Student: A tyrosine stands out on the helical surface of our target, the flagellar protein FliJ from Oceanobacillus.
The target sequence is: MAKISSLAKIRDLHDNEKQVAQRAYAESQETFEKIARELYSLLKKKEMAESTFENAIQASTSIEKIKEQSAYIEKLTNQIQTVQLLVQRARNDMNSKQTKLSEAYIEYKKYDKMIDLKKEEAKAVLKKQEAAFMDEMSMQQYLRQNQR
The starting minibinder is: MSLDEIYEELQKLVKELAEESGNKKGARVLSKWIKKFFEELKKKPPNPEKVERYFQKALKELEKFSKNGEKGDEIWAILYLVRAIYLEEEEAEQ

The two are predicted to dock like this:
């Protein structure tokens, strides 16, 4: 449909989709940041636990303490693996939301541009009609002046 | 959470990625872009176009390590976290 009103309705639909996509993308970014901070915290805890384990071995600490530290490192490793899956899901979710936002924005801009072009066409036609009217008036005035 | 501590962790992860993948040349390029990214973030003020460009270059190099390896995911998440913090700080200054 080429009418401006029909194009505006479609543009407004895509604007609404764009706004929804913007909120969804912002929410996905917030979720990702929480998960990434947790991952970083766990990585630092594991690094510290590995250093403590190494020191305990060098200091000939009791076998029970070494076993406890090894179990803690294993627990942290499992937690990191779980959080890594959440990172992967968050990454995919963010990418999906960004794609939907980009698509809605592109569609909105497309119809907004079509509306602008239709408006410019209408203005150009009006200007041509005004110029032709003024030319006709001038010609009629010239013809009257040259008739007795 | 200091930029220096995060930078050191990232470079350690990149070294581990190089060892696991065998791609030492790719890891060196990735390490270079991470370094440029963090150097720009420390400038007062950082250039937003350079920050984004170095970030994207680092991500592109990371993608060349063609596994869903644990080290790749960790590097990716930390790079995105640092960029997210930067963007939040930039918005607050405006």
């Amino acid at each position: 449909m080429a009418k401006i009103s029909s194009l505006a309705k479609i543009r407004d639909l895509h604007d609404n989709e764009k706004q929804v996509a913007q909120r969804a993308y912002a929410e996905s970014q917030e979720t990702f940041e929480k998960i990434a901070r947790e991952l970083y915290s766990l990585l630092k805890k594991k690094e510290m636990a590995e250093s403590t384990f190494e020191n305990a071995i060098q200091a000939s600490t009791s076998i029970e303490k070494i076993k406890e530290q090894s179990a803690y490192i294993e627990k942290l490793t499992n937690q990191i693996q779980t959080v890594q899956l959440l990172v992967q899901r968050a990454r995919n979710d963010m990418n999906s939301k960004q794609t939907k936002l980009s698509e809605a924005y592109i569609e909105y801009k497309k119809y907004d541009k079509m509306i602008d072009l239709k408006k410019e066409e209408a203005k150009a036609v009006l200007k041509k009609q005004e110029a032709a009217f003024m030319d006709e008036m001038s010609m009629q005035q010239y013809l009257r002046q040259n008739q007795r | 959470m200091s930029l220096d501590e995060i930078y050191e962790e990232l470079q350690k992860l990149v070294k581990e990625l190089a060892e696991e993948s065998g791609n030492k040349k790719g890891a060196r390029v990735l390490s270079k872009w991470i370094k440029k990214f963090f150097e720009e973030l420390k400038k007062k003020p950082p250039n937003p176009e350079k920050v984004e460009r170095y970030f994207q270059k680092a991500l592109k190099e990371l993608e060349k390590f063609s596994k869903n390896g644990e080290k790749g995911d960790e590097i990716w998440a930390i790079l995105y976290l640092v960029r997210a913090i930067y963007l939040e700080e930039e918005e607050a200054e405006q």
How does the binder meet that tyrosine?

Tutor: Its Met1, Ile6, Glu9 and Ile78 gather around the ring, the target's Tyr40. Most other contacts come from binder helix 4, which runs past the target's Leu43, Gln84, Val87 and Phe32. All structures here are predictions, and the binding outcomes are computed from them, not measured. Each candidate is compared with the best so far, the working design.

Student: What does W76H do to the binder?

Tutor: It is predicted to bind much more weakly. Trp76 on helix 4 lies against the target's Phe32, Val87 and Arg91. Histidine is smaller and more polar, but the candidate has no reliable placement on the target, so the cause is uncertain.

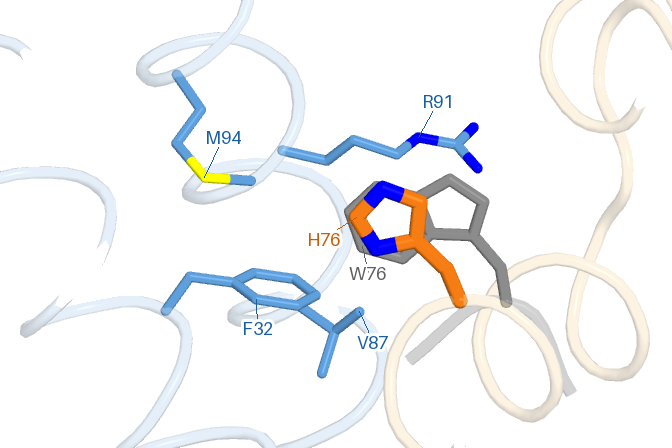
W76H near the target's Phe32, Val87 and Arg91, with the old side chain gray, the new one orange and target residues blue. Each close-up shows one of several predicted models, with close polar atoms joined by dashes; the description keeps to bonds found in a majority of the models.

Student: And E74D/A77L, on the same helix?

Tutor: Predicted binding is far weaker, with no dependable pose. Glu74 touches the target's Leu39 and Leu43 and hydrogen-bonds to its Gln84, while Ala77 nestles against its Phe32 and Val87. Aspartate may fall short, or leucine may crowd the site; the pair cannot tell us which.

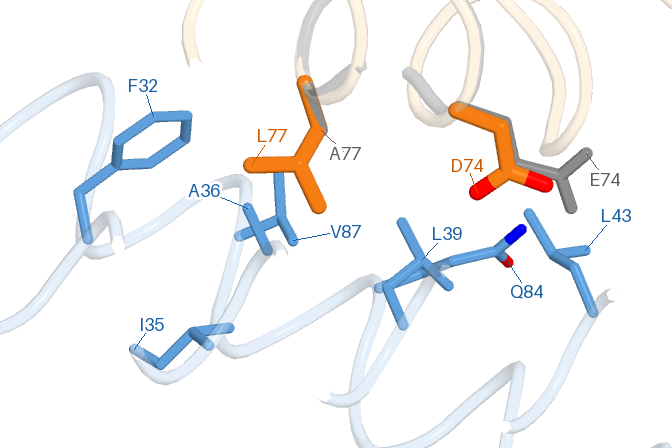
E74D/A77L laid onto the earlier design's pose, near the target's Phe32, Leu39, Leu43, Gln84 and Val87.

Student: How does D73P/Y80F fare?

Tutor: It is expected to be a much weaker binder. Asp73 only grazes the target's Val87, Gln88 and Arg91, and Tyr80 rests on its Phe32 and Met94. Proline could distort helix 4, while phenylalanine removes a hydroxyl. The candidate cannot be placed with confidence, and neither substitution is isolated.

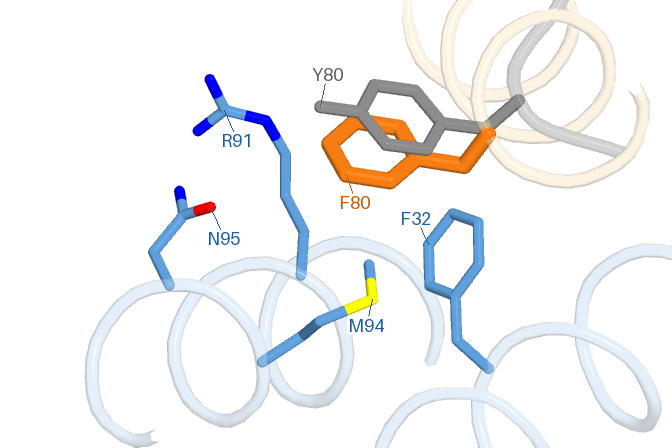
Y80F near the target's Phe32, Arg91 and Met94.

Student: What about E70G/A77L?

Tutor: That pair is predicted to be strongly deleterious, and its pose is unresolved. Glycine removes the Glu70 side chain that meets the target's Gln84, and may loosen helix 4. Both candidates containing Leu77 fare badly, which suggests crowding near the target's Phe32, though each carries another change.

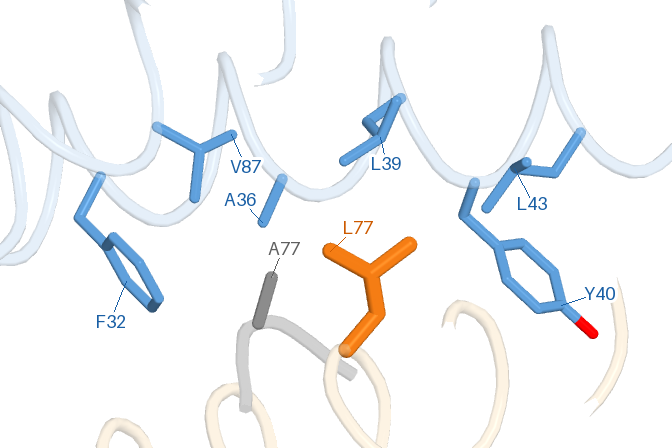
A77L near the target's Phe32, Ala36 and Val87.

Student: Suppose we take W76E/L81W.

Tutor: The candidate is predicted to bind far more weakly. Glutamate brings a charge to where Trp76 meets the target's Phe32 and Val87, and tryptophan adds bulk where Leu81 fits against its Ala36 and Arg37. Either could be responsible, and there is no trustworthy pose to consult.

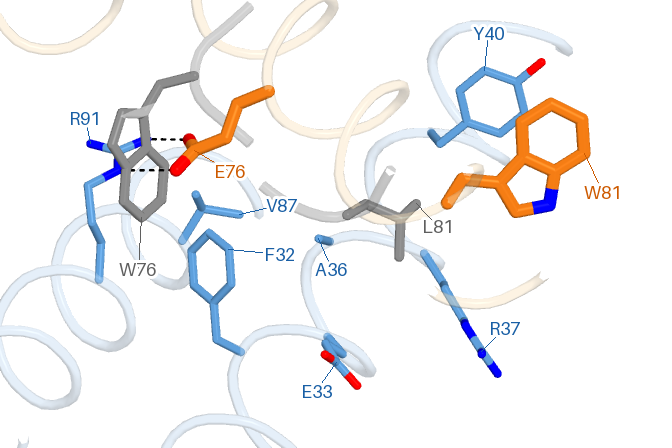
W76E/L81W near the target's Phe32, Ala36, Arg37, Val87 and Arg91.

Student: What happens with I78L?

Tutor: Predicted binding is weaker. Ile78 on helix 4 leans on the target's Tyr40. Leucine is the same size but branches farther from the backbone, so shape may matter here as well as hydrophobicity. Its placement is too uncertain to confirm that.

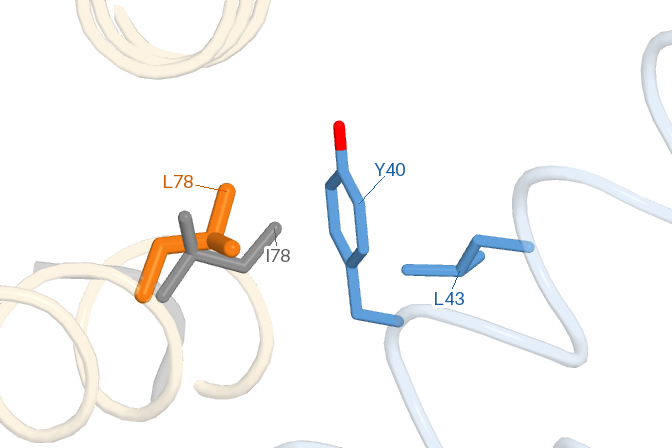
I78L near the target's Tyr40 and Leu43.

Student: And E74Q?

Tutor: It is predicted to bind much more tightly, and becomes the working design. Gln74 keeps the hydrogen bond to the target's Gln84 and the contact with its Leu43. The touch on its Leu39 is lost, as is that of binder Ala77 on target Val87, so extra contact is not the explanation. More likely, a neutral amide offers the same reach and hydrogen bonding without the cost of tucking a charge against leucines.

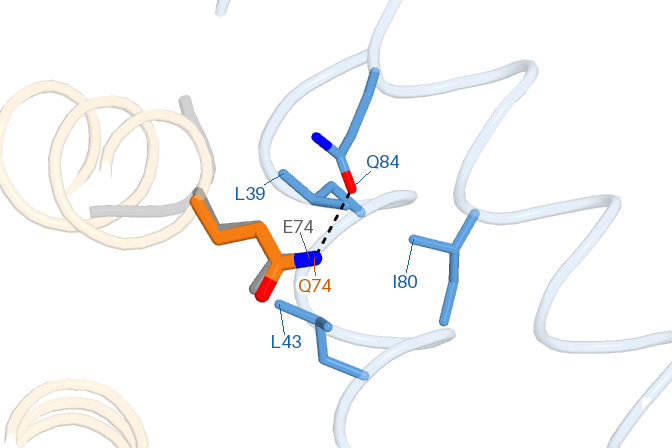
E74Q near the target's Leu39, Leu43 and Gln84.

Student: Over on helix 1, what does E9M do?

Tutor: This substitution is predicted to be beneficial, so it joins E74Q in the working design. Glu9 touches the target's Tyr40 but sits close to its Glu47, a like charge. Met9 stays on Tyr40 and also reaches the target's Leu43 and Lys44. A flexible nonpolar side chain plausibly both relieves the repulsion and covers more hydrophobic surface.

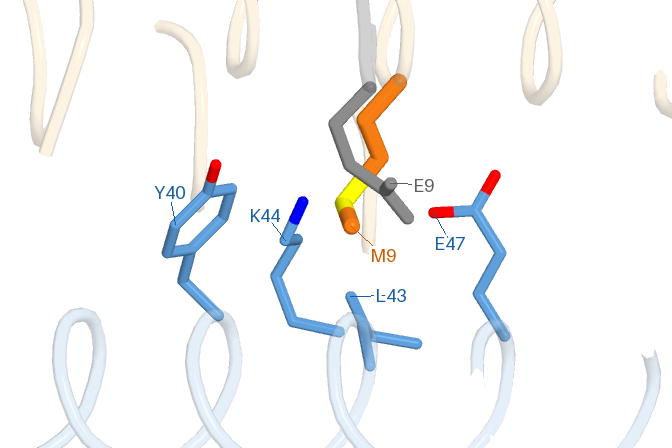
E9M near the target's Tyr40, Leu43, Lys44 and Glu47.

Student: How does W76A compare?

Tutor: It is predicted to be neutral and is not kept. Ala76 retains the target's Arg91 but gives up its Phe32 and Val87. Binder residues Gln74, Ala77 and Leu81 gain contact with the target's Leu39, Ala36 and Tyr40, respectively, while binder Asp73 loses a hydrogen bond to target Gln88. The helix seems to resettle and compensate. The large ring is thus dispensable in this design, and lost bulk alone may not explain the histidine result in the starting one.

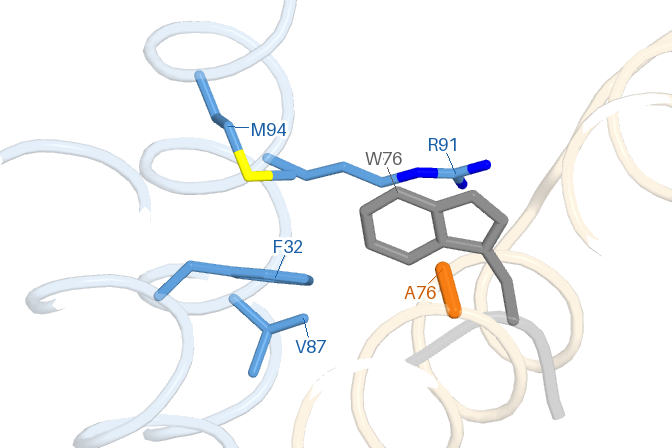
W76A near the target's Phe32, Val87 and Arg91.

Student: What about F65L, in a loop?

Tutor: Predicted binding is about the same. Neither phenylalanine nor leucine makes lasting contact with the target from there, and the working design keeps Phe65.

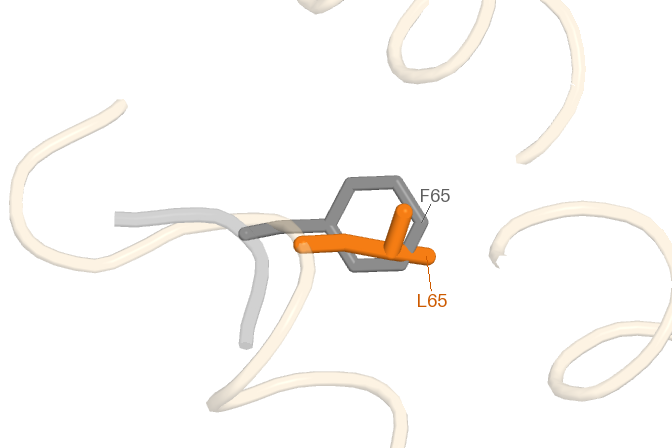
F65L, with no target residue close enough to be drawn.

Student: And V82A, back on helix 4?

Tutor: It is expected to bind about as well, and is not carried forward. Neither side chain engages the target steadily. Elsewhere, binder Ile78 gains contact with target Tyr40, and the target's Arg37 trades a contact with binder Ile85 for a salt bridge with binder Glu88, to no clear net effect.

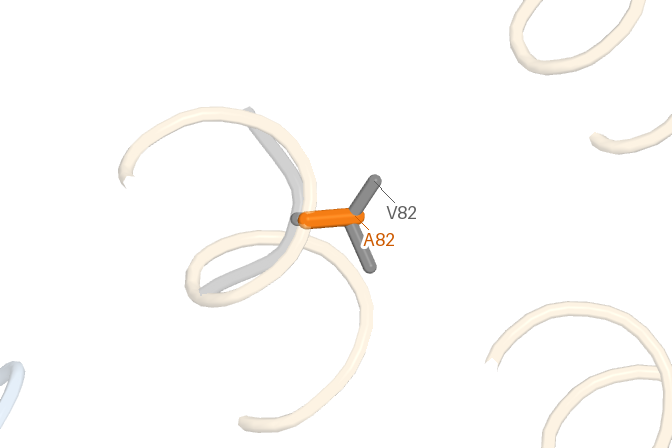
V82A, with no target residue near enough to show.

Student: What comes of E5N/A77G?

Tutor: A much weaker binder is expected. Glu5 on helix 1 just brushes the target's Tyr40 and Lys44, and Asn5 brushes only Tyr40. Ala77 sits firmly on the target's Phe32, whereas Gly77 hardly reaches it, even as binder Ile78 gains contact with Tyr40. Glycine may leave a gap and destabilize the helix, but losing the acid near Lys44 could also contribute.

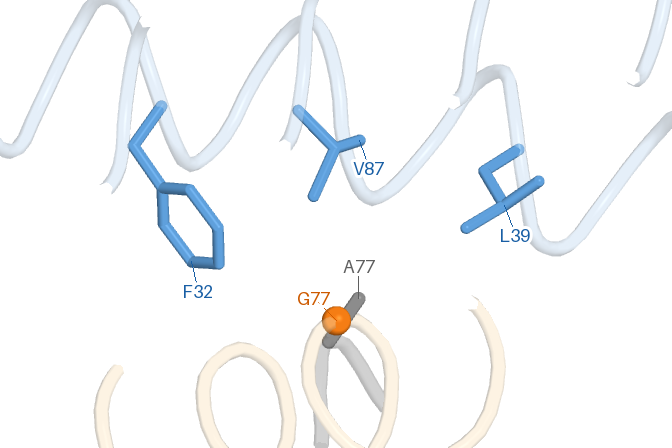
A77G near the target's Phe32, Leu39 and Val87.

Student: How about W76Y/L81A?

Tutor: Binding is predicted to be far weaker. Tyr76 keeps the target's Phe32 and Arg91, exchanging its Val87 for Met94. Ala81 keeps the target's Arg37 and picks up Tyr40, but loses Glu33 and Ala36. Helix 1 also slips: Met1 and Met9 leave the target's Tyr40, and Met9 leaves its Leu43. A new salt bridge from binder Glu63 to target Arg91 apparently cannot compensate. Either substitution could drive the shift.

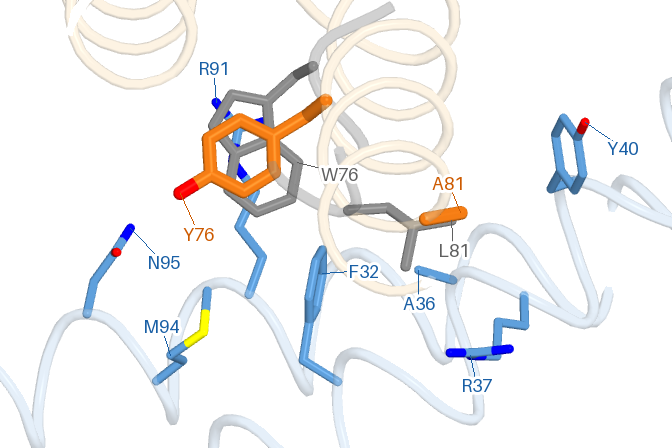
W76Y/L81A near the target's Phe32, Ala36, Arg37, Tyr40 and Arg91.

Student: And L81R alone?

Tutor: It is predicted to be severely deleterious. Leu81 lies across the target's Glu33, Ala36 and Arg37. Arginine might pair with Glu33, but it also brings a long, charged side chain beside Arg37, and no convincing pose emerges. A medium-sized hydrophobic residue seems to suit this spot, consistent with the poor predictions for the pairs containing Trp81 or Ala81.

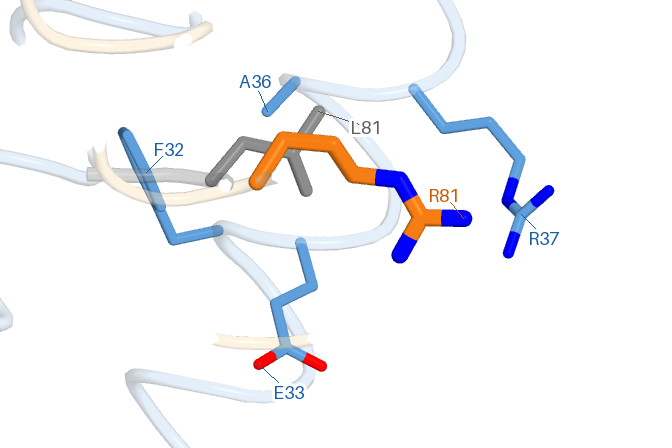
L81R near the target's Glu33, Ala36 and Arg37.

Student: What does E91A do?

Tutor: Predicted binding hardly changes. The binder's Glu91, toward the end of helix 4, has no steady partner on the target, and neither does alanine. The working design stays as it is.

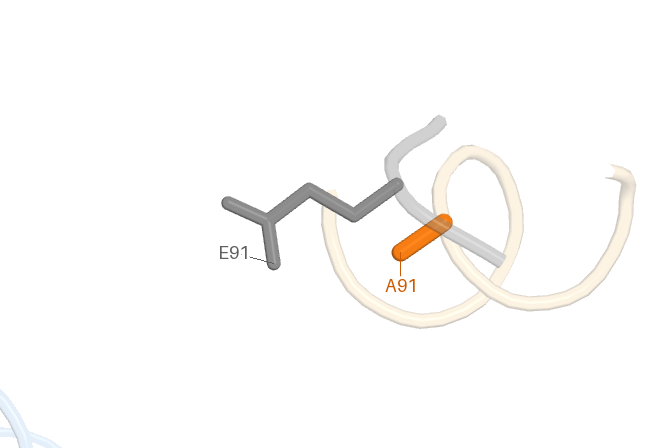
E91A, with no target residue close enough to appear.

Student: And Y80Q?

Tutor: This one is predicted to be neutral, so Tyr80 remains. Both tyrosine and glutamine rest against the target's Phe32, which suggests that the contact does not require an aromatic ring.

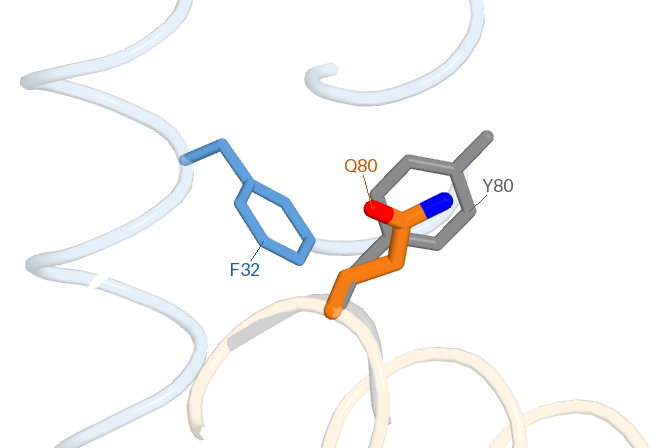
Y80Q beside the target's Phe32.

Student: What about E70V/W76A together?

Tutor: The pair is predicted to bind more tightly, and both enter the working design. Glu70 only skims the target's Gln84, whereas Val70 settles against it. Ala76 again keeps just the target's Arg91, with much the same rearrangement as before, and binder Glu63 now forms a salt bridge with that arginine. Because W76A alone is predicted to be neutral, the gain points to E70V, at least alongside Ala76. A compact, uncharged side chain probably fits better against Gln84.

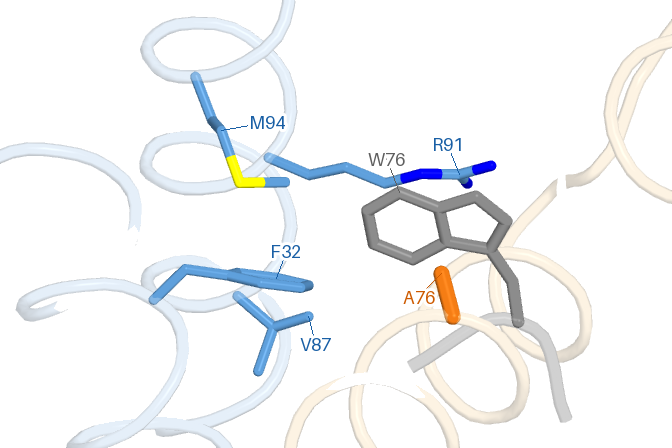
W76A near the target's Phe32, Val87 and Arg91.

Student: And K15R/P46A?

Tutor: No real difference in binding is predicted, and neither is kept. Position 15 on helix 1 and position 46 in a loop make no sustained contact with the target, before or after.

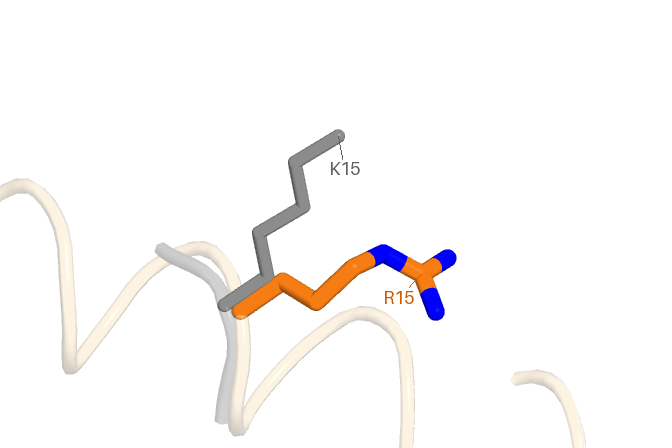
K15R, with no target residue within drawing range.

Student: Which design is best overall?

Tutor: The one carrying E9M/E70V/E74Q/W76A. It is predicted to bind much more tightly than the starting design, and its interface is modelled with confidence.
Its sequence is: MSLDEIYEMLQKLVKELAEESGNKKGARVLSKWIKKFFEELKKKPPNPEKVERYFQKALKELEKFSKNGVKGDQIAAILYLVRAIYLEEEEAEQ

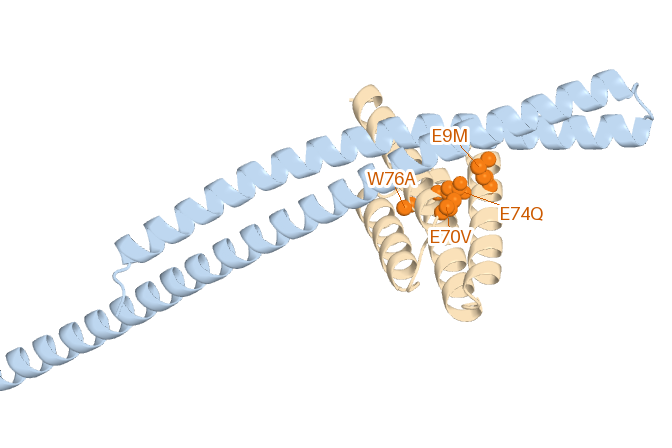
The whole final complex, with the target pale blue, the binder pale orange and side chains that differ from the start as orange spheres.

Student: So what does this target want from a binder?

Tutor: The predictions favor nonpolar cover around the target's Tyr40 and Leu43. Binder Met1, Ile6, Met9, Ile78 and Leu81 surround the tyrosine, with methionine preferred to glutamate at position 9 and isoleucine to leucine at 78. Beside the target's Gln84 they favor uncharged residues: glutamine at binder position 74, which hydrogen-bonds while lying against the leucines, and probably valine at 70.

Near the target's Phe32 and Ala36, the favored design has a small alanine at 77 and leucine at 81. Position 80 accepts tyrosine or glutamine, and 76 can be as small as alanine. Acidic residues suit the basic rim, where binder Glu5 pairs with target Lys44, Glu63 and Asp73 with Arg91, and Glu88 with Arg37, although none of those salt bridges is tested alone.

The predictions argue against acids beside the target's leucines or Glu47, and against histidine at binder position 76 or arginine at 81. Glycine or proline in helix 4, leucine at 77, and tryptophan or alanine at 81 also look risky, though that evidence comes only from paired substitutions.